Scientist: The site on this target, an Immunity protein 52 domain-containing protein, sets greasy helix side chains beside a strand with polar backbone groups and scattered charges. How does a minibinder satisfy both kinds of chemistry?

The target sequence is: MVNALIGLVKTIRPSFACVDVKSRTPEKGLVTYQIDRRLYQHREFFGWMGFVPAQITHAQIRDAHAVHPVDGLGTVIVSVPGVFDPADDAQVERVHRLERDLASYNLLPVTDPHFKG

The starting binder is: SDAELDKATKRAGRALLAAALKAALPPLKKQKKANPTVVVIIPVTVIFHVPLSDGSIKRYEFVGSIKSKPRKPGQ

Structure prediction before any mutation:
Amino acid sequence: MVNALIGLVKTIRPSFACVDVKSRTPEKGLVTYQIDRRLYQHREFFGWMGFVPAQITHAQIRDAHAVHPVDGLGTVIVSVPGVFDPADDAQVERVHRLERDLASYNLLPVTDPHFKG
Amino acid sequence: SDAELDKATKRAGRALLAAALKAALPPLKKQKKANPTVVVIIPVTVIFHVPLSDGSIKRYEFVGSIKSKPRKPGQ
């Protein structure tokens, strides 16, 4: 999975990418990180894993599970060690801390044209 | 060309979506073993922001899912 993301980053050279997984069970219903649980309403979200166009160390984003430099392009970041479960409060809180760090570095794109006013 | 980049991005989005769905399959099988009557749907979203030649950024979104089938004879 991570190697597939790295390869595609090298091919299309995006300025941002992310991958999210949603969960639906009878006990919890449909839980979507993008809609129900993301930290910022006017920015992109990160979720399971993604890419940002800056060289970032693991020390700068301590809550990430893994940090993969992509030479000359930026950094692929994996938030949690397994498949992301947006119904798990601990995983969501971990991703929130990651998103807060990314937003502080201006690496979580603003998506709402009204946000900046 | 922006047209070639668009084709490559769509191919990349579909490939990454397929890889993500495949990676999610083993945890889905664990959930089904624990409760075999549950239908579990794991939707995956892939998003790219792609700079175009005019300096604008195009947002792509790809969505897909795998459904776990309940145990049924003949289906």

Colleague: It begins with its helix against the target's helix and its first strand paired with the target's strand. All structures and outcomes here come from comparing computed predictions, not from measurements.

Scientist: True or false: the binder edit A12->D weakens binding.

Colleague: False; predicted binding barely shifts. Like alanine, aspartate at this helix position rests against target L8 and I12. Binder F48 gains contact with target L8, while binder L16 loses target V19. The charge seems tolerated beside these nonpolar residues, but alanine stays.

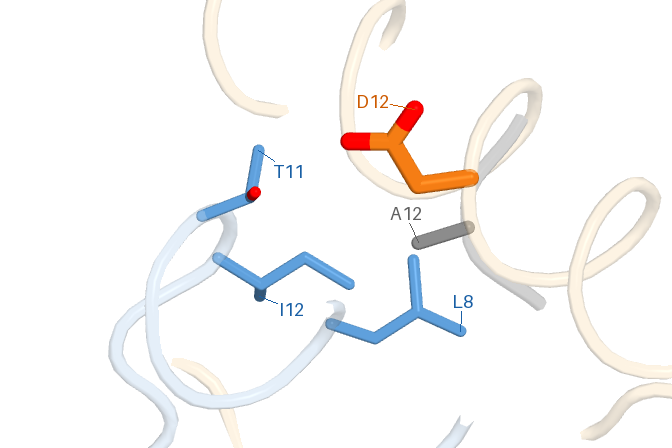
A12->D near target L8, T11 and I12, with the old side chain gray, the new one orange and target residues blue. Each close-up shows one of several predicted models, with close polar atoms joined by dashes; the discussion ignores those that don't recur across predictions.

Scientist: Suppose E61->S is introduced. What happens to binding?

Colleague: Little change is predicted. Binder E61, on the second strand, only grazes target Q34, so there is probably little to lose. Serine makes no lasting contact, and binder H49 stops packing against target E44.

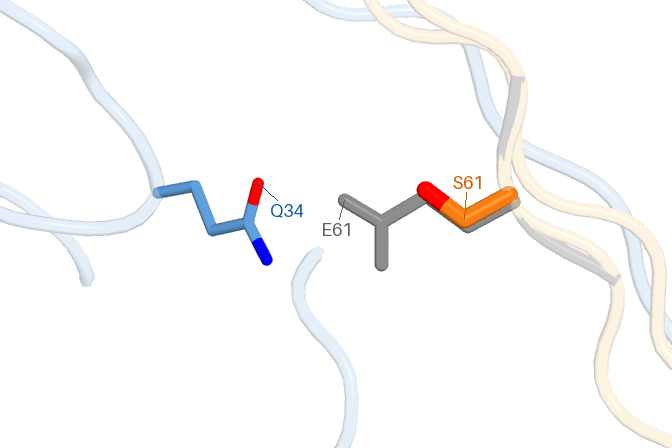
E61->S beside target Q34.

Scientist: Does A24->S make the binder stickier?

Colleague: No, about equally sticky in the prediction. This helix alanine brushes target V83, whereas serine sits against target V21. One small side chain seems to serve as well as the other.

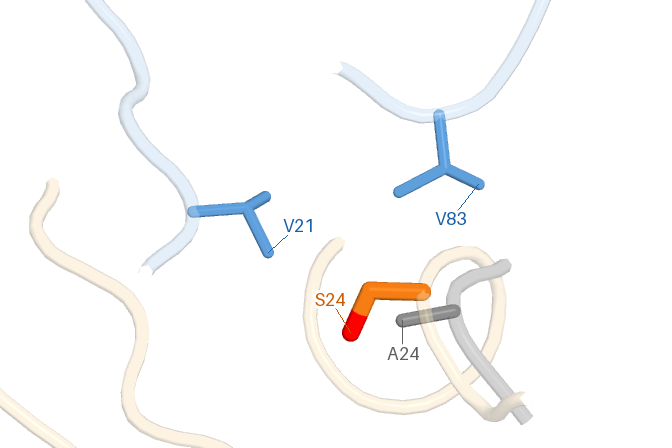
A24->S with target V21 and V83.

Scientist: Could you check whether P51->D gives the target a stronger partner?

Colleague: It gives an equivalent one, as modelled. Proline, on the binder's first strand, lies against target P14 and S15, and aspartate only skims S15. That suggests the ring's packing contributes little.

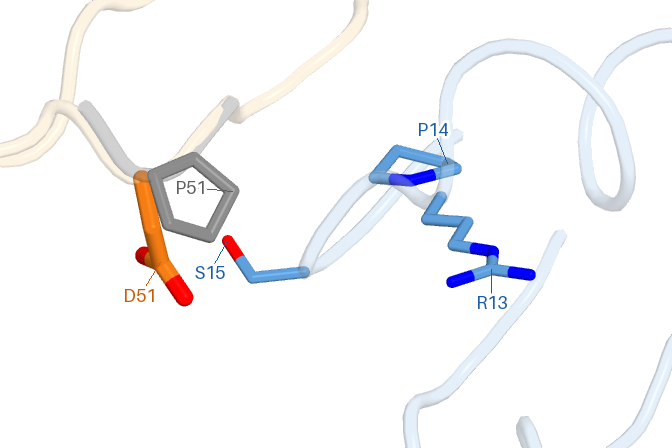
P51->D near target R13, P14 and S15.

Scientist: True or false: A12->G makes a weaker binder.

Colleague: False; computed binding is much the same. Without the methyl group, this position loses target I12 and hardly reaches target L8. Binder L16 also loses target V19, but binder F48 picks up target L8 and P14, which may compensate.

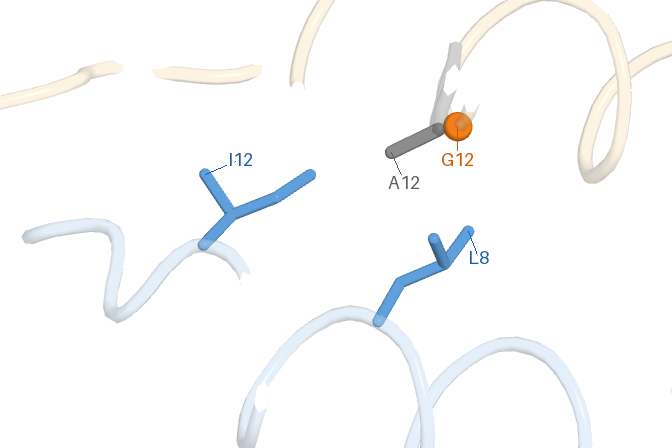
A12->G facing target L8 and I12.

Scientist: What would happen with I42->Y?

Colleague: Probably little change in predicted binding. This first-strand isoleucine has only a glancing contact with target V21, and tyrosine has an equally faint one with target K22. The larger ring apparently finds little to cover.

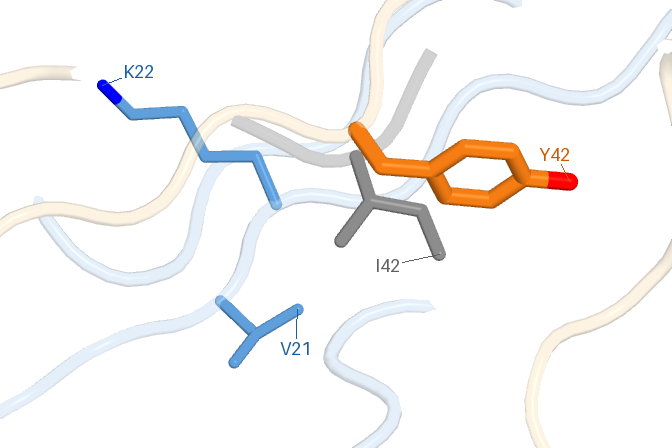
I42->Y beside target V21 and K22.

Scientist: Does R59->K make it stickier?

Colleague: No, it is expected to be about as sticky. On the binder's second strand, either residue forms a salt bridge with target E44, so either positive group seems adequate. The starting binder remains the best design so far.

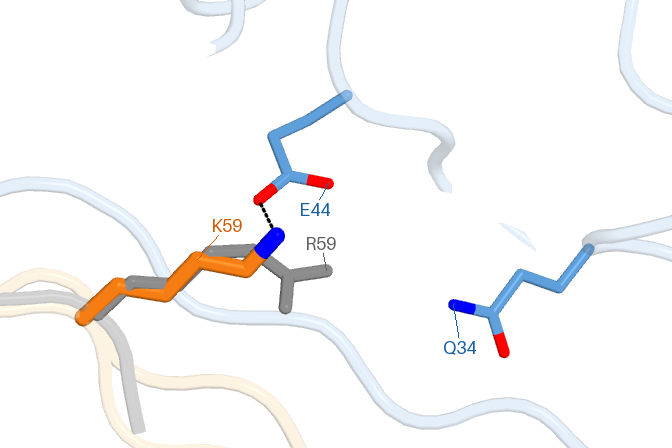
R59->K with target Q34 and E44.

Scientist: Could you check whether F48->L gives a stronger partner?

Colleague: Yes, a stronger one is predicted, and the edit is carried forward. Phenylalanine on the first strand contacts target I12 and A17. Leucine keeps A17 and meets target L8 instead, while binder A12 loses target I12. A smaller, branched hydrophobic group may fit better between the target's helix and strand.

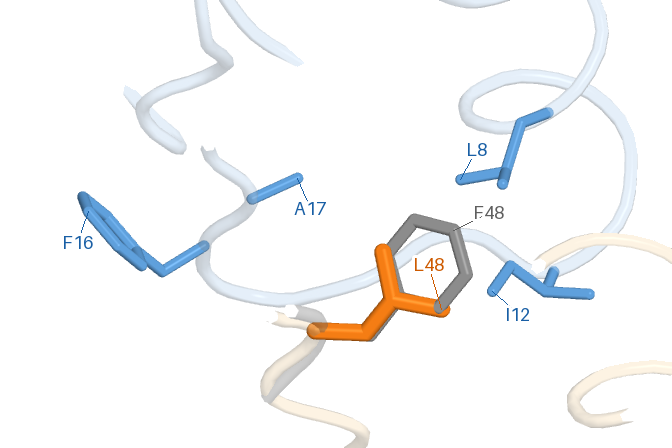
F48->L among target L8, I12, F16 and A17.

Scientist: True or false: I47->T weakens that design.

Colleague: False; modelled binding hardly moves. Threonine gives up this strand position's packing against target C18 and F45 but keeps the backbone hydrogen bond to C18. The pairing may matter more than the side chain here. Isoleucine stays.

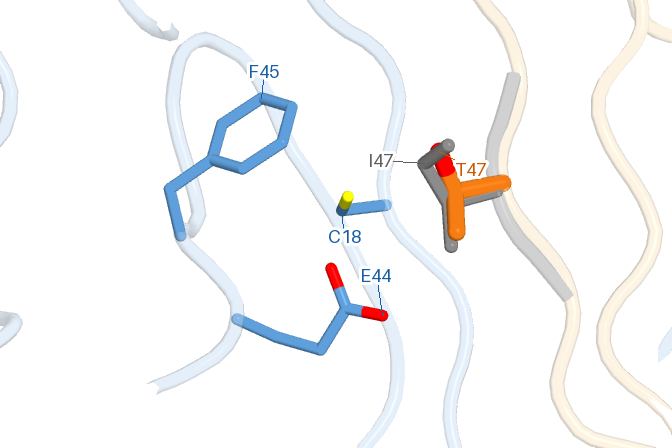
I47->T near target C18, E44 and F45.

Scientist: Suppose E61->H goes in. What follows?

Colleague: Predicted binding stays about level. Histidine, like glutamate, scarcely reaches target Q34. Together with the serine result, this suggests a peripheral position.

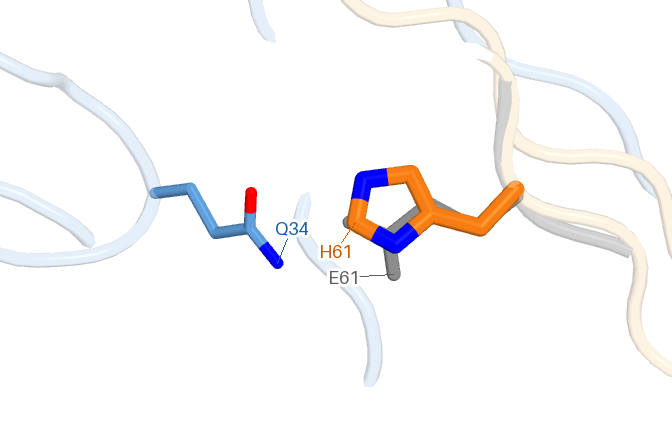
E61->H beside target Q34.

Scientist: Is the binder stickier with P27->L?

Colleague: Yes, stickier by prediction, and this becomes the best design so far. Proline in the binder's helix has no stable target contact in the preceding design, whereas leucine reaches target V83 and D85. Binder P26 also meets target V83, though binder L16 loses target M1. Leucine offers this target loop more nonpolar surface, and removing a proline may also steady the helix.

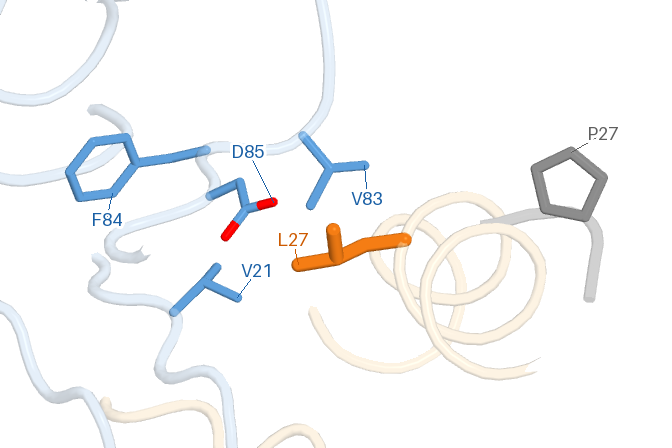
P27->L near target V21, V83, F84 and D85, with the old binder laid onto the new pose.

Scientist: Could you check whether I41->T makes a stronger partner?

Colleague: It makes an equivalent one in the prediction, so isoleucine stays. Neither residue holds a contact with the target from this first-strand position, which probably explains the indifference.

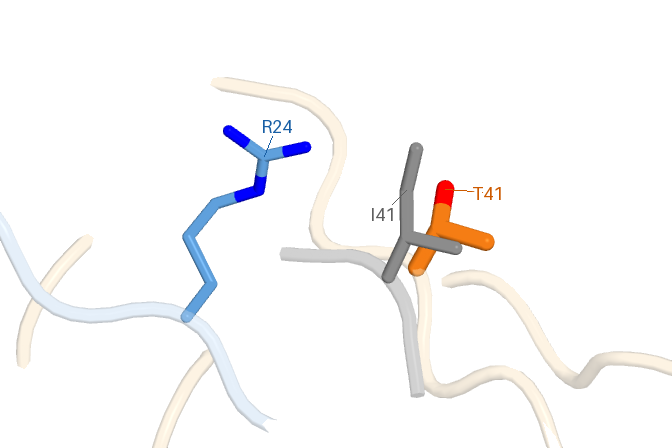
I41->T with target R24.

Scientist: True or false: P43->I weakens binding.

Colleague: False; predicted binding strengthens, and the edit is kept. Both residues lie against target K22 and hydrogen-bond to its backbone, and proline's contact with target L30 is lost. The gains are nearby: binder V40 meets target T25, and binder I42 meets target S23. Isoleucine suits a strand better than proline does, so it may help this stretch lie along the target.

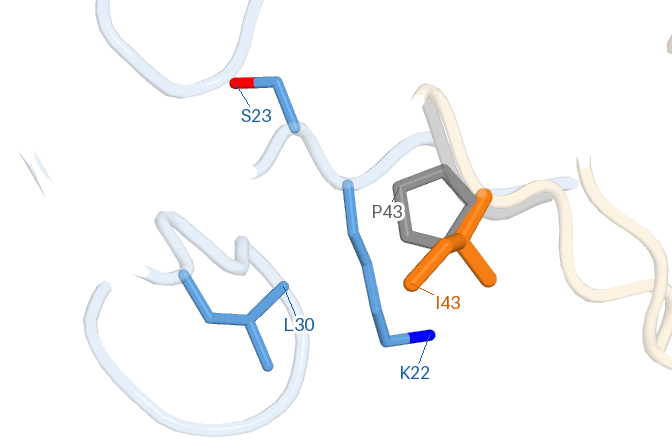
P43->I beside target K22, S23 and L30.

Scientist: Suppose I41->T is now made in this design. What happens?

Colleague: Binding is predicted to improve, and threonine is carried forward. Binder position 41 now has a backbone hydrogen bond to target R24 with either residue, so the contacts don't explain the gain. Perhaps, once the strand is paired here, a small polar side chain suits the surroundings better. The same edit can fare differently when its neighbors change.

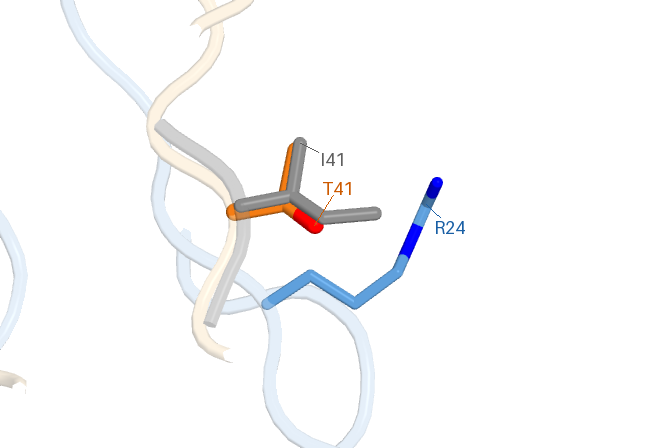
I41->T next to target R24.

Scientist: Does L48->W make it stickier?

Colleague: No, less sticky as modelled, so leucine stays. Tryptophan still contacts target L8 and A17, and binder A12, A24 and I43 gain packing against target I12, W48 and K22, respectively. However, binder H49 loses a backbone hydrogen bond to target S15. The bulky ring may disturb the adjoining strand, consistent with leucine also outranking phenylalanine.

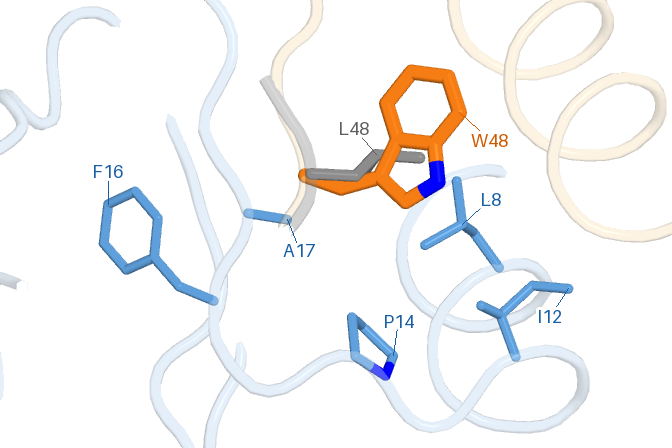
L48->W among target L8, I12, P14, F16 and A17.

Scientist: Could you check whether L16->R gives a stronger partner than the best design so far?

Colleague: It gives a weaker one in the prediction and is dropped. Leucine on the binder's helix nestles among target M1, A4, L5 and L8. Arginine keeps only L8 of these, adds packing and a hydrogen bond to target T11, and the binder sits differently. Burying a charge in that nonpolar patch is probably too costly.

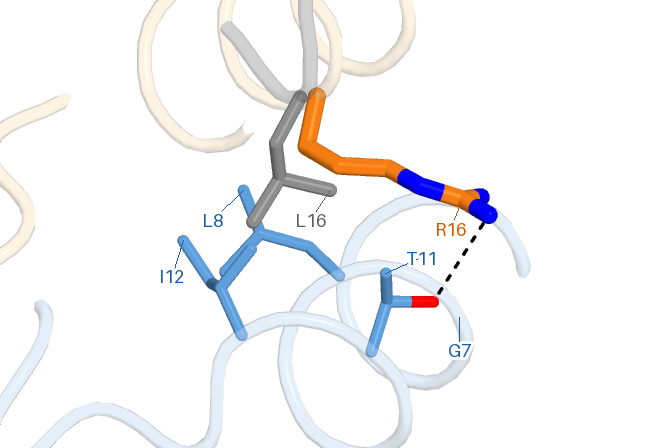
L16->R near target G7, L8, T11 and I12, with the old binder laid onto the new pose.

Scientist: True or false: A12->I makes a weaker binder.

Colleague: False; expected binding is about unchanged. Isoleucine keeps alanine's contact with target L8 and adds target T11. With aspartate and glycine also neutral earlier, this position appears permissive.

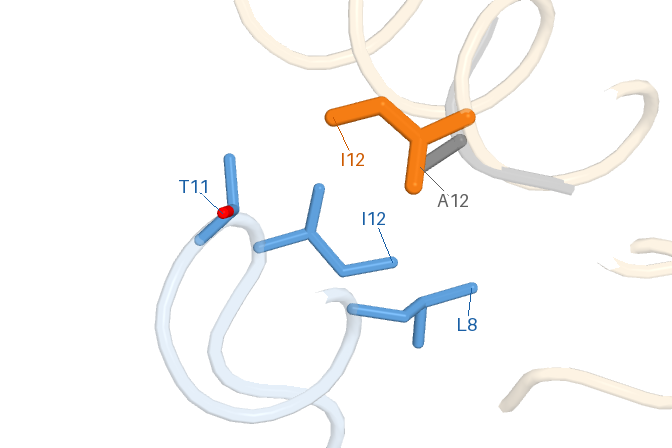
A12->I facing target L8, T11 and I12.

Scientist: What would T41->Y do to binding?

Colleague: Very little, by prediction. Tyrosine retains the backbone hydrogen bond to target R24 and also leans against that residue. Aromatic rings often pair well with arginine, but the added contact brings no evident benefit, and threonine stays.

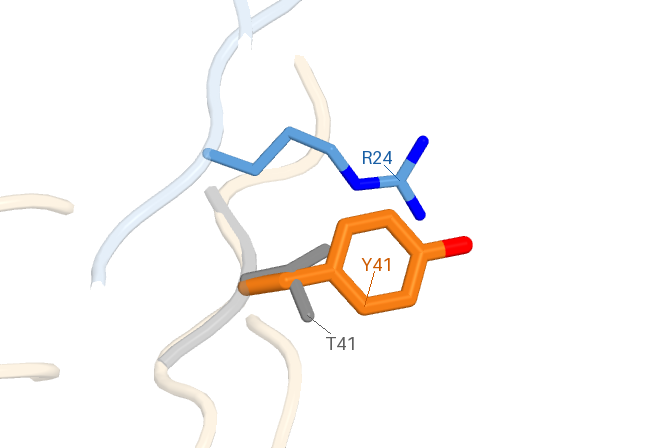
T41->Y beside target R24.

Scientist: Which design ranks highest overall?

Colleague: The one carrying P27->L + I41->T + P43->I + F48->L. Its predicted binding is far better than the starting binder's, and its interface is modelled with confidence.

Its sequence is: SDAELDKATKRAGRALLAAALKAALPLLKKQKKANPTVVVTIIVTVILHVPLSDGSIKRYEFVGSIKSKPRKPGQ

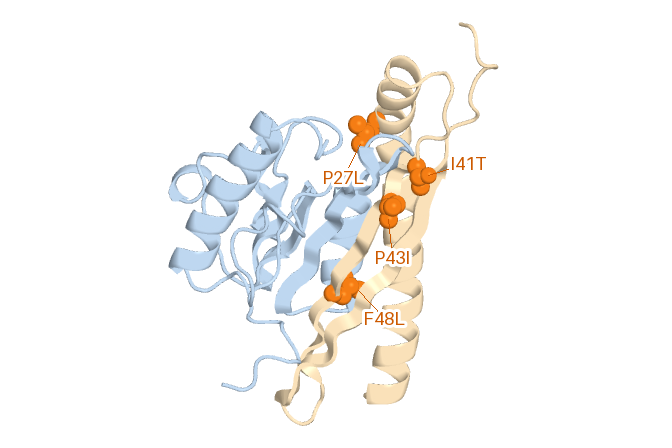
The whole final complex, with the target pale blue, the binder pale orange and side chains that differ from the start as orange spheres.

Scientist: So what does this target want from a binder?

Colleague: The predictions favor a long paired strand, with binder positions 41, 43, 45, 47 and 49 hydrogen-bonding to the target's backbone from R24 to S15. They prefer strand-friendly isoleucine over proline at 43 and, with that in place, threonine or tyrosine over isoleucine at 41.

They also favor leucine at three binder positions: 16 against target M1, A4, L5 and L8; 48 between target L8 and A17; and 27 against target V83 and D85. Target E44 takes a hydrogen bond from binder H49 and a salt bridge from arginine or lysine at 59. Binder positions 12, 24, 42, 47, 51 and 61 tolerate the alternatives tried. What the predictions disfavor in the binder is arginine at 16, a bulky aromatic ring at 48, and proline at 27 or 43.